Designing a minibinder against a bacterial DUF1569 domain-containing protein

The surface that the binder covers on this bacterial DUF1569 domain-containing protein is a largely hydrophobic helical stretch, bordered by loops with charged, polar and aromatic side chains. Every verdict on binding here is a prediction from a modeled interface: structures and outcomes alike are computed, not measured.

Target sequence: MGDLHHLHHAPRPLRLRTFAEVLRELEHLDAARDTFVTPGWDVPHTLDHCARSITHSLHGFPVLKPAMFRATIGPVVFRIYDAMGRMRHDLSQEIPGDPIAPAAQTWEQAVTAMRERIHAFDRWTGPLQPHFAYGRLTKAQYERAHSMHVANHLAMWHYAT

Starting binder sequence: QIFPNFIKFLRFARRELKREKRRLRRRRARSGDEGGLDEALEVIDEALAEFAGIDDDDDDDEDDDEHEDADEAQENEREFAKAIDEFFALVFSQ

Here is the predicted structure of the unmutated complex.
Amino acid sequence: MGDLHHLHHAPRPLRLRTFAEVLRELEHLDAARDTFVTPGWDVPHTLDHCARSITHSLHGFPVLKPAMFRATIGPVVFRIYDAMGRMRHDLSQEIPGDPIAPAAQTWEQAVTAMRERIHAFDRWTGPLQPHFAYGRLTKAQYERAHSMHVANHLAMWHYAT
Amino acid sequence: QIFPNFIKFLRFARRELKREKRRLRRRRARSGDEGGLDEALEVIDEALAEFAGIDDDDDDDEDDDEHEDADEAQENEREFAKAIDEFFALVFSQ
Repeated sequence: MGDLHHLHHAPRPLRLRTFAEVLRELEHLDAARDTFVTPGWDVPHTLDHCARSITHSLHGFPVLKPAMFRATIGPVVFRIYDAMGRMRHDLSQEIPGDPIAPAAQTWEQAVTAMRERIHAFDRWTGPLQPHFAYGRLTKAQYERAHSMHVANHLAMWHYAT
Repeated sequence: QIFPNFIKFLRFARRELKREKRRLRRRRARSGDEGGLDEALEVIDEALAEFAGIDDDDDDDEDDDEHEDADEAQENEREFAKAIDEFFALVFSQ
């Protein structure tokens, strides 16, 4: 009986499908700030990475996978993830052409930037840019994609308490 | 030759989702169908028909051990995550 530890480093069962859910999870993160163990990137780098993905959906990703990939394989992969309600991919992968830079952001700056980018997306009424792998997504699909992307990263964070 | 690896990914994902569906039924946890396991399986089958042809459809009637303990279930989840990670490493690498 004493499975006290989730020492298996299995992802938490975190499902985020909307930006409202993402924002609530960011509040939980703030409340538990010093109790996390983050395998790989720290919180400011992770949030910056996710925030930049959101910005790229509005303004364009710097490097795209080939058009054939974005028209065939990518959309199928997205449909599978969208149906599952979660993404599972290598957490160390960077956005093509937008590598992780040394972060100068504090925790507070990273959370604030993430909130601001979510609100900018919510207010956006212009055309969306193709995802670098999944191709063209509707606004509703992009919200789900961004939310699942956040969940994929945050699910690997373990509470130390 | 990205299509052969994509087809392998689809077949592996299909097998693992069917296993997960069976586990949920045994635990009487049908609410877990919110993950859309049936819908994801349909998307995979459509993609296999598109990219591998209909007659490439593997027979999934092979019996798995119906009884899994918690250690086996956790190991299967790790293997699924690893398979997805390996596929994305191939897909997104240069």

The binder has 94 residues and meets the target with helices 1, 2 and 4, initially covering the target's Phe69, Ile73, Val76, Val77, Ile80 and Met84. Each step makes several changes to the running best and is compared with it. Changed residues always belong to the binder.

Step 1. Phe9→Trp with Phe80→Tyr seems to help predicted binding. In helix 1, Phe9 rests on the target's Ile80, while the larger Trp also reaches Val77, plausibly covering more hydrophobic surface. In helix 4, Tyr80 gives up the contact Phe made with the target's Met84. The binder also shifts position, so credit is hard to assign. Both changes enter the running best.

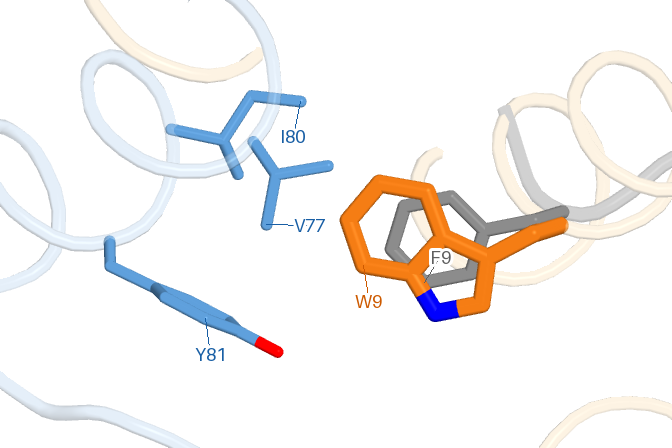
Phe9→Trp beside the target's Val77, Ile80 and Tyr81, with the old side chain gray, the new one orange and target residues blue. In every panel, a dashed line is a polar contact in that particular model; only those that persist from model to model count as bonds in the text.

Step 2. For the variant with Phe3→His, Trp9→Phe and Gln94→Leu, modeled binding deteriorates sharply. Phe3 in helix 1 lies against the target's Met68 and Ile73, but the more polar His only grazes Ile73. Phe9 loses the reach to Val77, and terminal Leu94 loses a faint contact with Lys65. Reduced hydrophobic cover is a likely cause. The running best stands.

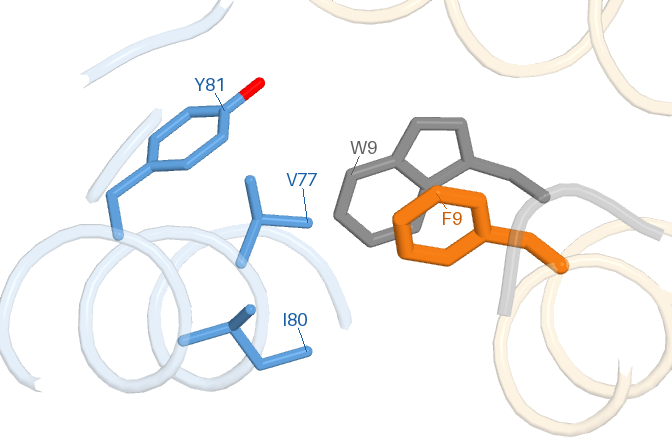
Trp9→Phe with the target's Val77, Ile80 and Tyr81.

Step 3. If the binder undergoes Glu46→Met, Asp85→Glu and Ser93→Gly, its complex is expected to form less readily. Glu46 in helix 2 makes a salt bridge to the target's Arg79, which neutral Met cannot replace. Glu85 loses a light touch on the target's Arg88, and Gly93 in the tail only brushes Lys65 and Gln93. The missing bridge is the likeliest cost, and nothing is kept.

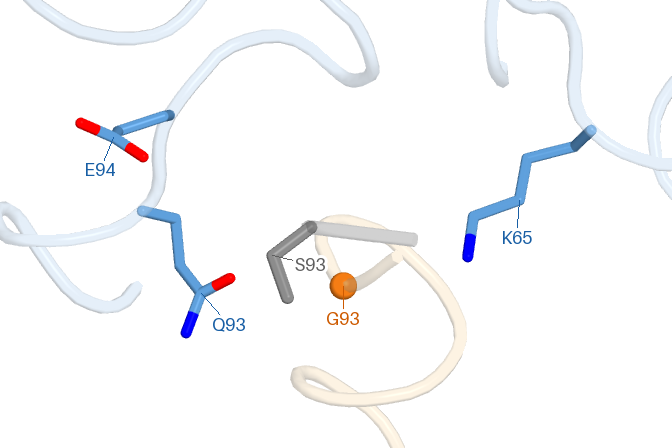
Ser93→Gly near the target's Lys65, Gln93 and Glu94.

Step 4. If Phe6→His, Gly36→Lys and Glu39→Leu are made, the binder is predicted to bind far worse. In the running best, Phe6 of helix 1 covers the target's Ile73 and Val76, while in helix 2 Gly36 skims Ala83 and Met84, and Glu39 leans on Ala83. The variant cannot be placed reliably, so its contacts are unknown, though His may be too polar for that greasy patch. It is discarded.

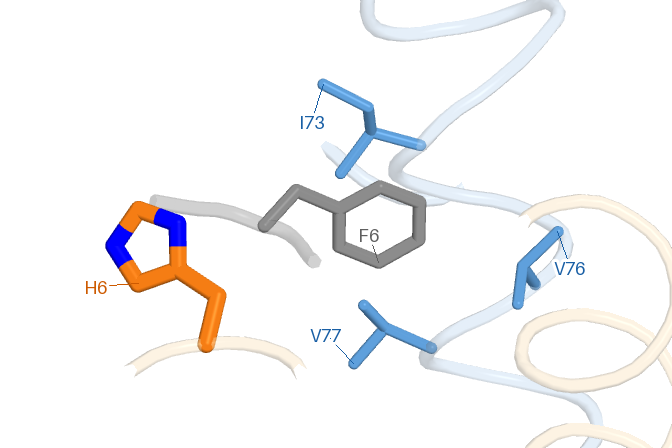
Phe6→His, overlaid on the earlier pose, with the target's Ile73, Val76 and Val77.

Step 5. With Glu86→Leu and Phe88→Asp, both in helix 4, predicted affinity is about unaltered. Position 86 stays clear of the target. Phe88 only brushes the target's Val77 and Gln93, whereas Asp sits against the like-charged Asp90. The binder's Phe87 gains Tyr81 and His89, and its Val91 trades Phe69 for Phe132. Gains and losses may cancel, and the running best stays.

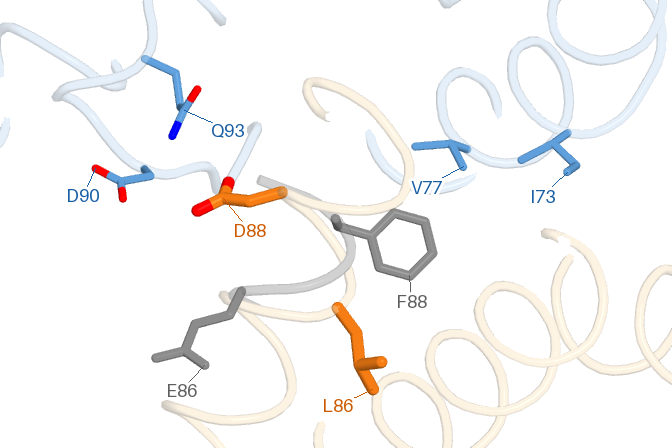
Phe88→Asp and Glu86→Leu with the target's Ile73, Val77, Asp90 and Gln93.

Step 6. The combination of Glu39→Val, Glu46→Leu and Phe92→Ile seems to hurt predicted binding badly, leaving no dependable pose. It replaces the residue lying on the target's Ala83, removes the charge paired with Arg79, and takes away a helix 4 ring nestled among Phe69, His89, Ala133 and Tyr134. The smaller, branched Ile may fill that pocket poorly, but any of the three could be responsible. None is kept.

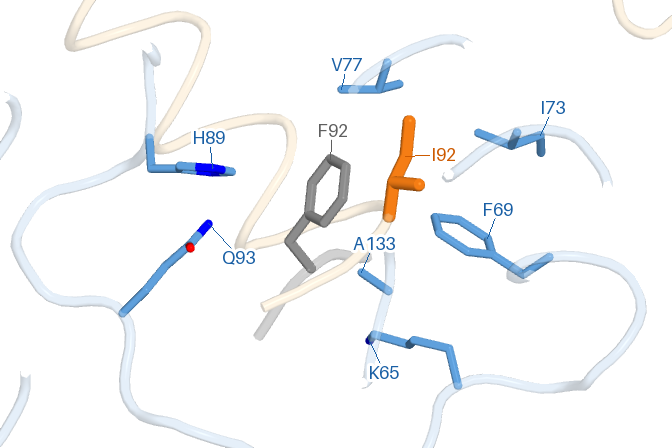
Phe92→Ile, overlaid on the earlier pose, among target residues including Phe69, His89 and Ala133.

Step 7. For the Gly36→Leu and Val43→Tyr variant, computed binding falls steeply. Val43 in helix 2 fits against the target's Arg79 and Ile80, and Gly36 lies near Ala83 and Met84. No trustworthy arrangement emerges for the variant, so it is only an inference that Tyr is too bulky for Val's place. The running best is unchanged.

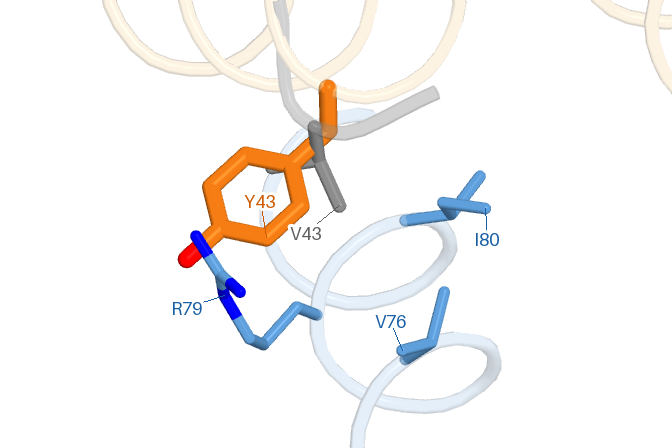
Val43→Tyr, overlaid on the earlier pose, with the target's Val76, Arg79 and Ile80.

Step 8. If the binder takes Phe6→Met, Asp85→Leu and Ser93→Ala, the complex is expected to form much less readily, and its geometry becomes uncertain. Asp85 and Ser93 make only glancing contact with the target's Arg88 and Lys65, so suspicion falls on position 6. Met is hydrophobic, but lacks the flat, rigid face that Phe presents to Ile73 and Val76. The variant is dropped.

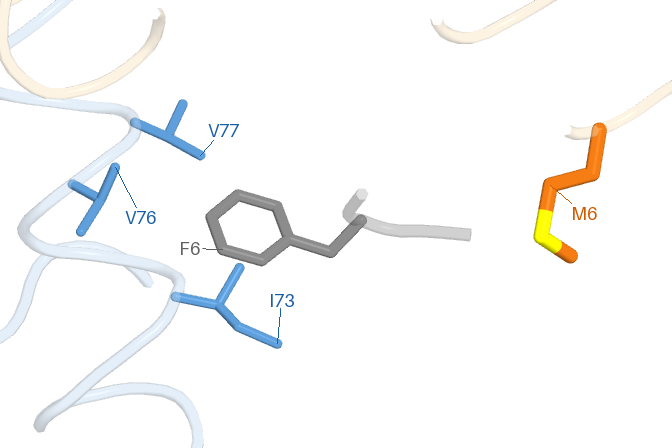
Phe6→Met, overlaid on the earlier pose, with the target's Ile73, Val76 and Val77.

Step 9. If Phe6→Tyr, Phe51→Leu and Phe92→Trp are made, modeled binding is far worse, with no convincing placement. Phe51 in helix 2 only skims the target's Thr72, but the other two rings are well engaged. A hydroxyl beside Ile73 and Val76, or a larger ring beside Phe69 and Tyr134, could spoil a close fit. These changes are set aside.

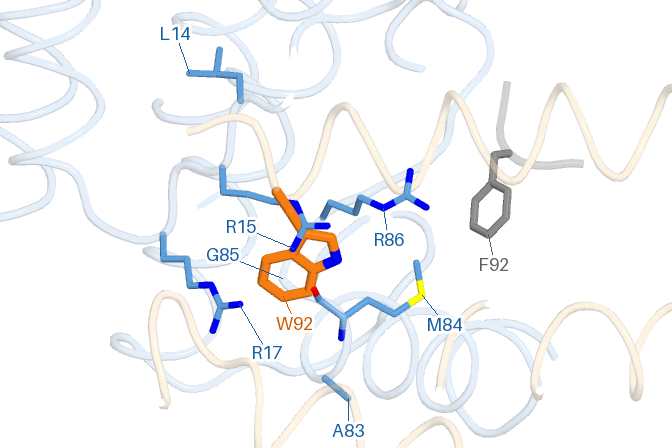
Phe92→Trp, overlaid on the earlier pose, with target residues including Arg15, Ala83, Met84 and Arg86.

Step 10. With Ile2→Leu, Glu39→Met and Ala40→Leu, predicted affinity is severely compromised. In the running best, Ile2 of helix 1 touches the target's Phe69 and Ile73, Glu39 meets Ala83, and Ala40 sits just off Ile80, Ala83 and Met84. Leu40 might crowd that spot, but without a reliable pose the cause stays open. The running best holds.

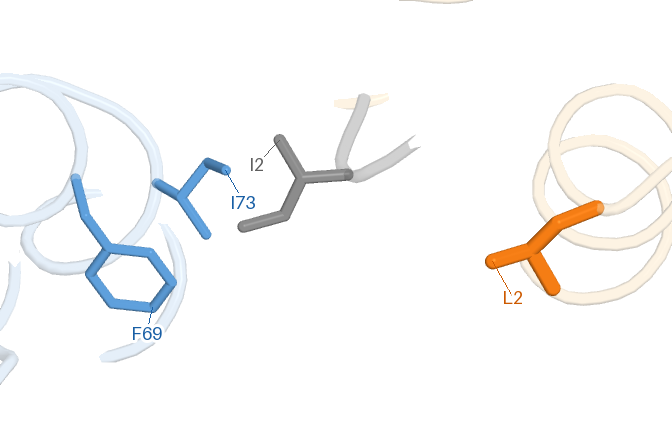
Ile2→Leu, overlaid on the earlier pose, with the target's Phe69 and Ile73.

Step 11. Together, Val43→Ile, Ile84→His and Phe88→Asp seem to help predicted binding. Ile43 keeps Val's contacts with the target's Arg79 and Ile80. In helix 4, Ile84 has no lasting partner, whereas His lies against Arg88 and hydrogen bonds to its backbone and to Tyr81. Asp88 hydrogen bonds to His89 and the backbone of Asp90. Polar groups appear to suit this loop, although Asp88 brought no net gain in step 5, so its neighbors probably matter. All three are carried forward.

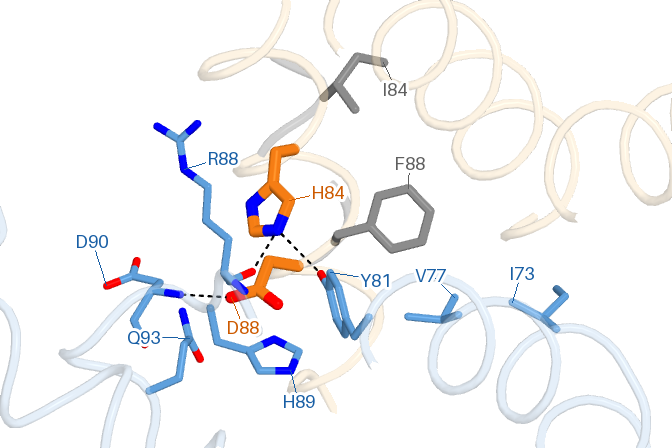
Phe88→Asp and Ile84→His with target residues including Tyr81, Arg88, His89 and Asp90.

Step 12. For the Gly36→Arg and Asp88→Glu variant, modeled binding deteriorates. Arg36 comes near the target's like-charged Arg17. Glu88 keeps the hydrogen bonds of Asp, but its longer side chain also presses against the target's acidic Asp90, and the backbone of binder Leu90 loses a hydrogen bond to Lys65. Either charge pairing could be costly. The running best remains that of step 11.

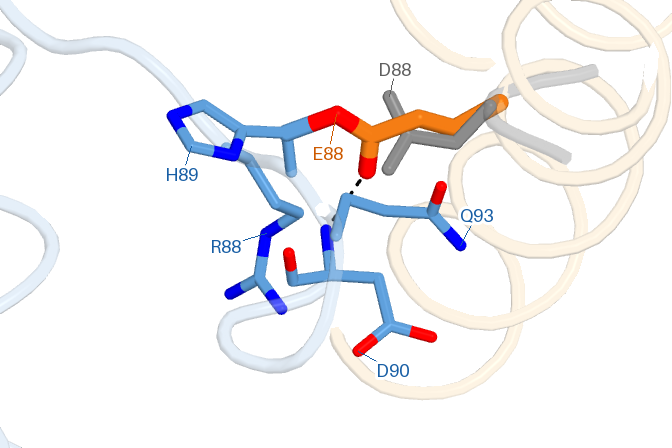
Asp88→Glu with the target's Arg88, His89, Asp90 and Gln93.

Step 13. If the binder undergoes Asp33→Glu, Gly36→Arg and Phe51→Tyr, all in helix 2, the complex is expected to form more readily. Asp33 has no regular partner, but the longer Glu forms a salt bridge with the target's Arg15. Arg36 now lies across Ala83 and Met84, and Glu33 may offset its closeness to Arg15, help it lacked in step 12. Tyr51 keeps the contact with Thr72, and the binder's Ala47 gains Val76. This becomes the running best.

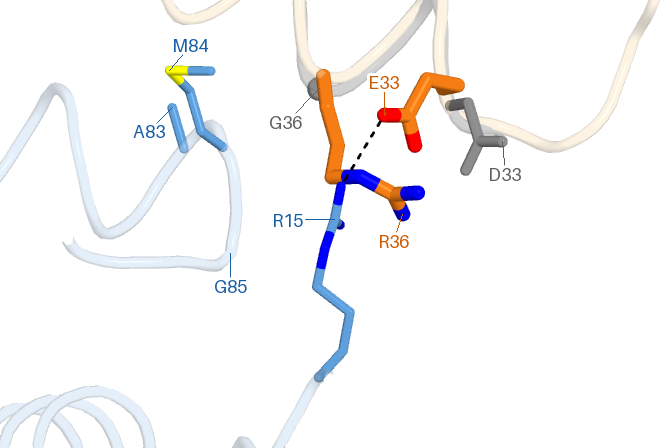
Gly36→Arg and Asp33→Glu with the target's Arg15, Ala83, Met84 and Gly85.

Step 14. If Asp38→Ile and Val91→Ala are made, the binder is predicted to bind better. Position 38 in helix 2 stays off the target. Ala91 in helix 4 keeps Val's contact with the target's Phe69 and adds a backbone hydrogen bond to Lys65, as Leu90 loses its own. Elsewhere the binder's Leu37 gains Met84, Asp85 bridges to Arg88 and Asp88 bonds to Gln93, while Phe3 leaves Ile73 and Phe92 leaves Gln93. The smaller Ala may let the helix settle, though its effect is not isolated. Both changes are kept.

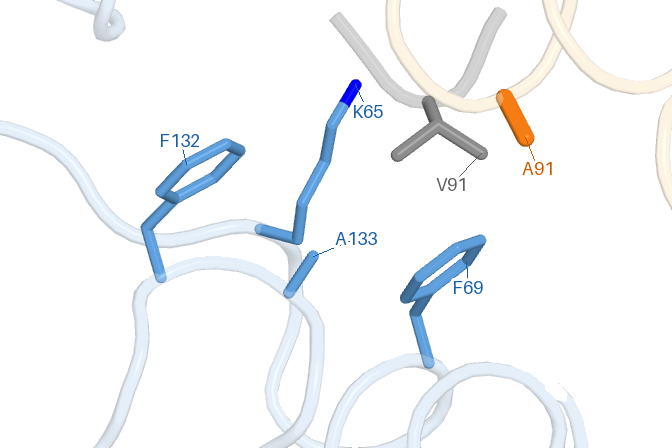
Val91→Ala with the target's Lys65, Phe69, Phe132 and Ala133.

Step 15. With Phe12→Ala, Ala29→Glu and Glu62→Ala, computed affinity is essentially unaltered. These positions, in helix 1, a loop and helix 3, make no persistent target contact before or after, which probably explains the indifference. The running best is retained.

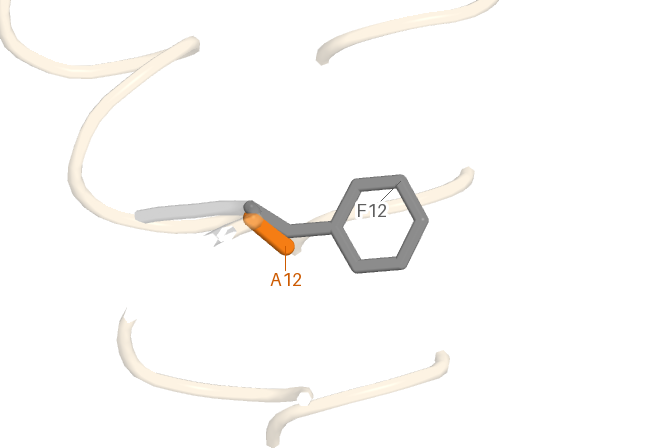
Phe12→Ala, with no target residue near enough to be drawn.

Step 16. The set Glu68→Asp, Asn76→Ile and Gln94→Pro seems neutral for predicted binding. None of these residues, in a loop, helix 4 and the tail, engages the target in either form. The binder's Ser93 gains a backbone hydrogen bond to Lys65 without evident benefit. Nothing is carried forward.

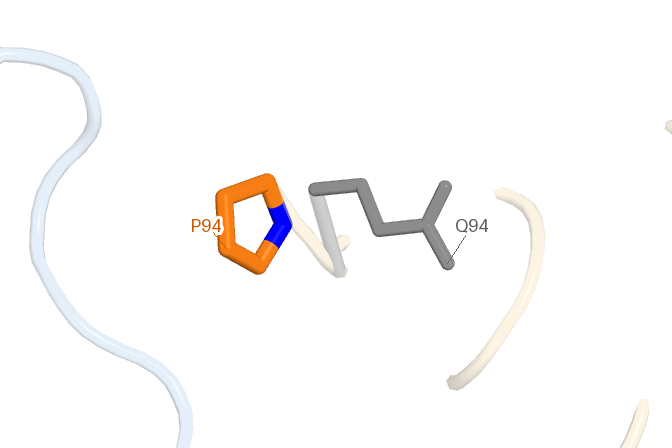
Gln94→Pro, with no target residue near enough to be drawn.

Step 17. For the variant with Phe6→Tyr, Phe92→Tyr and Ser93→Arg, modeled binding deteriorates greatly. Tyr6 keeps the target's Ile73 but loses Val76. Tyr92 keeps His89 but leaves Phe69, Val77, Ala133 and Tyr134 for Gln93, Glu94 and Phe132. Arg93 makes a backbone hydrogen bond to Lys65. The binder shifts, its Trp9 losing Tyr81 and its Arg36 losing Met84. The added hydroxyls may be unwelcome in these hydrophobic sites, and the variant is not kept.

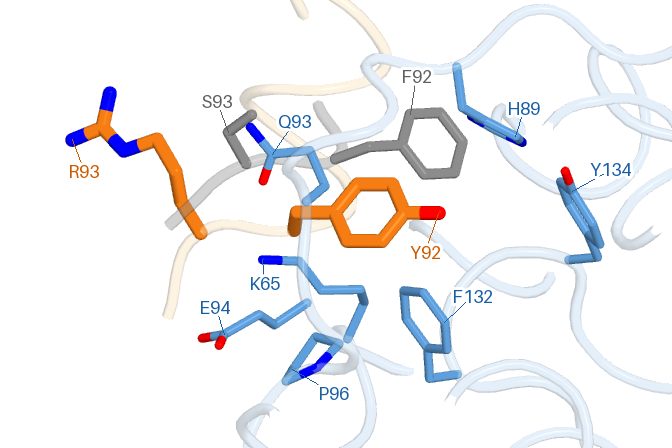
Phe92→Tyr and Ser93→Arg with target residues including Lys65, His89, Gln93 and Phe132.

The overall best is the design from step 14, which combines the changes of steps 1, 11, 13 and 14. It is predicted to bind far better than the start, and its interface is modeled with confidence.

Final binder sequence: QIFPNFIKWLRFARRELKREKRRLRRRRARSGEEGRLIEALEIIDEALAEYAGIDDDDDDDEDDDEHEDADEAQENEREYAKAHDEFDALAFSQ

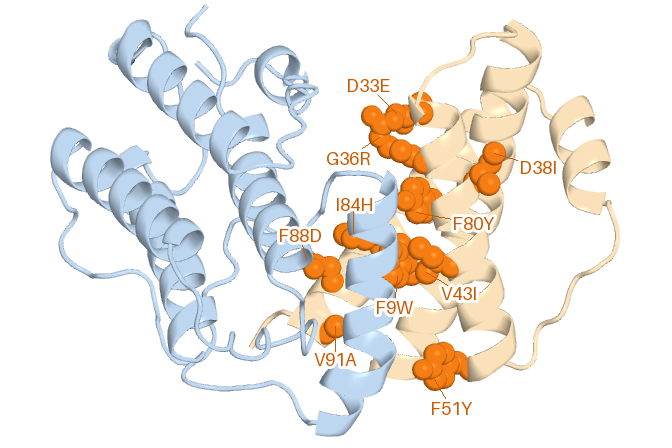
The final complex, with the target pale blue, the binder pale orange and side chains that differ from the start as orange spheres.

What does this target want from a binder? Since changes always came in groups, the lessons for single positions are inferences. The predictions favor an aromatic core: Phe6 on the target's Ile73 and Val76, Trp9 on Val77, Ile80 and Tyr81, Phe87 on Ile73 and Val77, and Phe92 in the pocket by Phe69, His89 and Tyr134. Around it they favor modest aliphatic side chains, with the binder's Ala40, Ile43, Ile44 and Ala47 along the target helix and Ala91 beside Phe69.

At the rim, the predictions favor acids facing the target's arginines: Glu33 for Arg15, Glu46 for Arg79 and Asp85 for Arg88. The binder's His84 and short Asp88 supply hydrogen bonds around the target's Arg88 to Asp90 loop, and Arg36 covers Ala83 and Met84 when accompanied by Glu33.

The predictions argue against replacing the binder's Phe6 or Phe92, even with Tyr, and against hydrophobic replacements for Glu39 or Glu46, since every such variant fares worse. Large side chains at 40 or 43 and a longer acid at 88 are also suspect, each on the evidence of a single variant.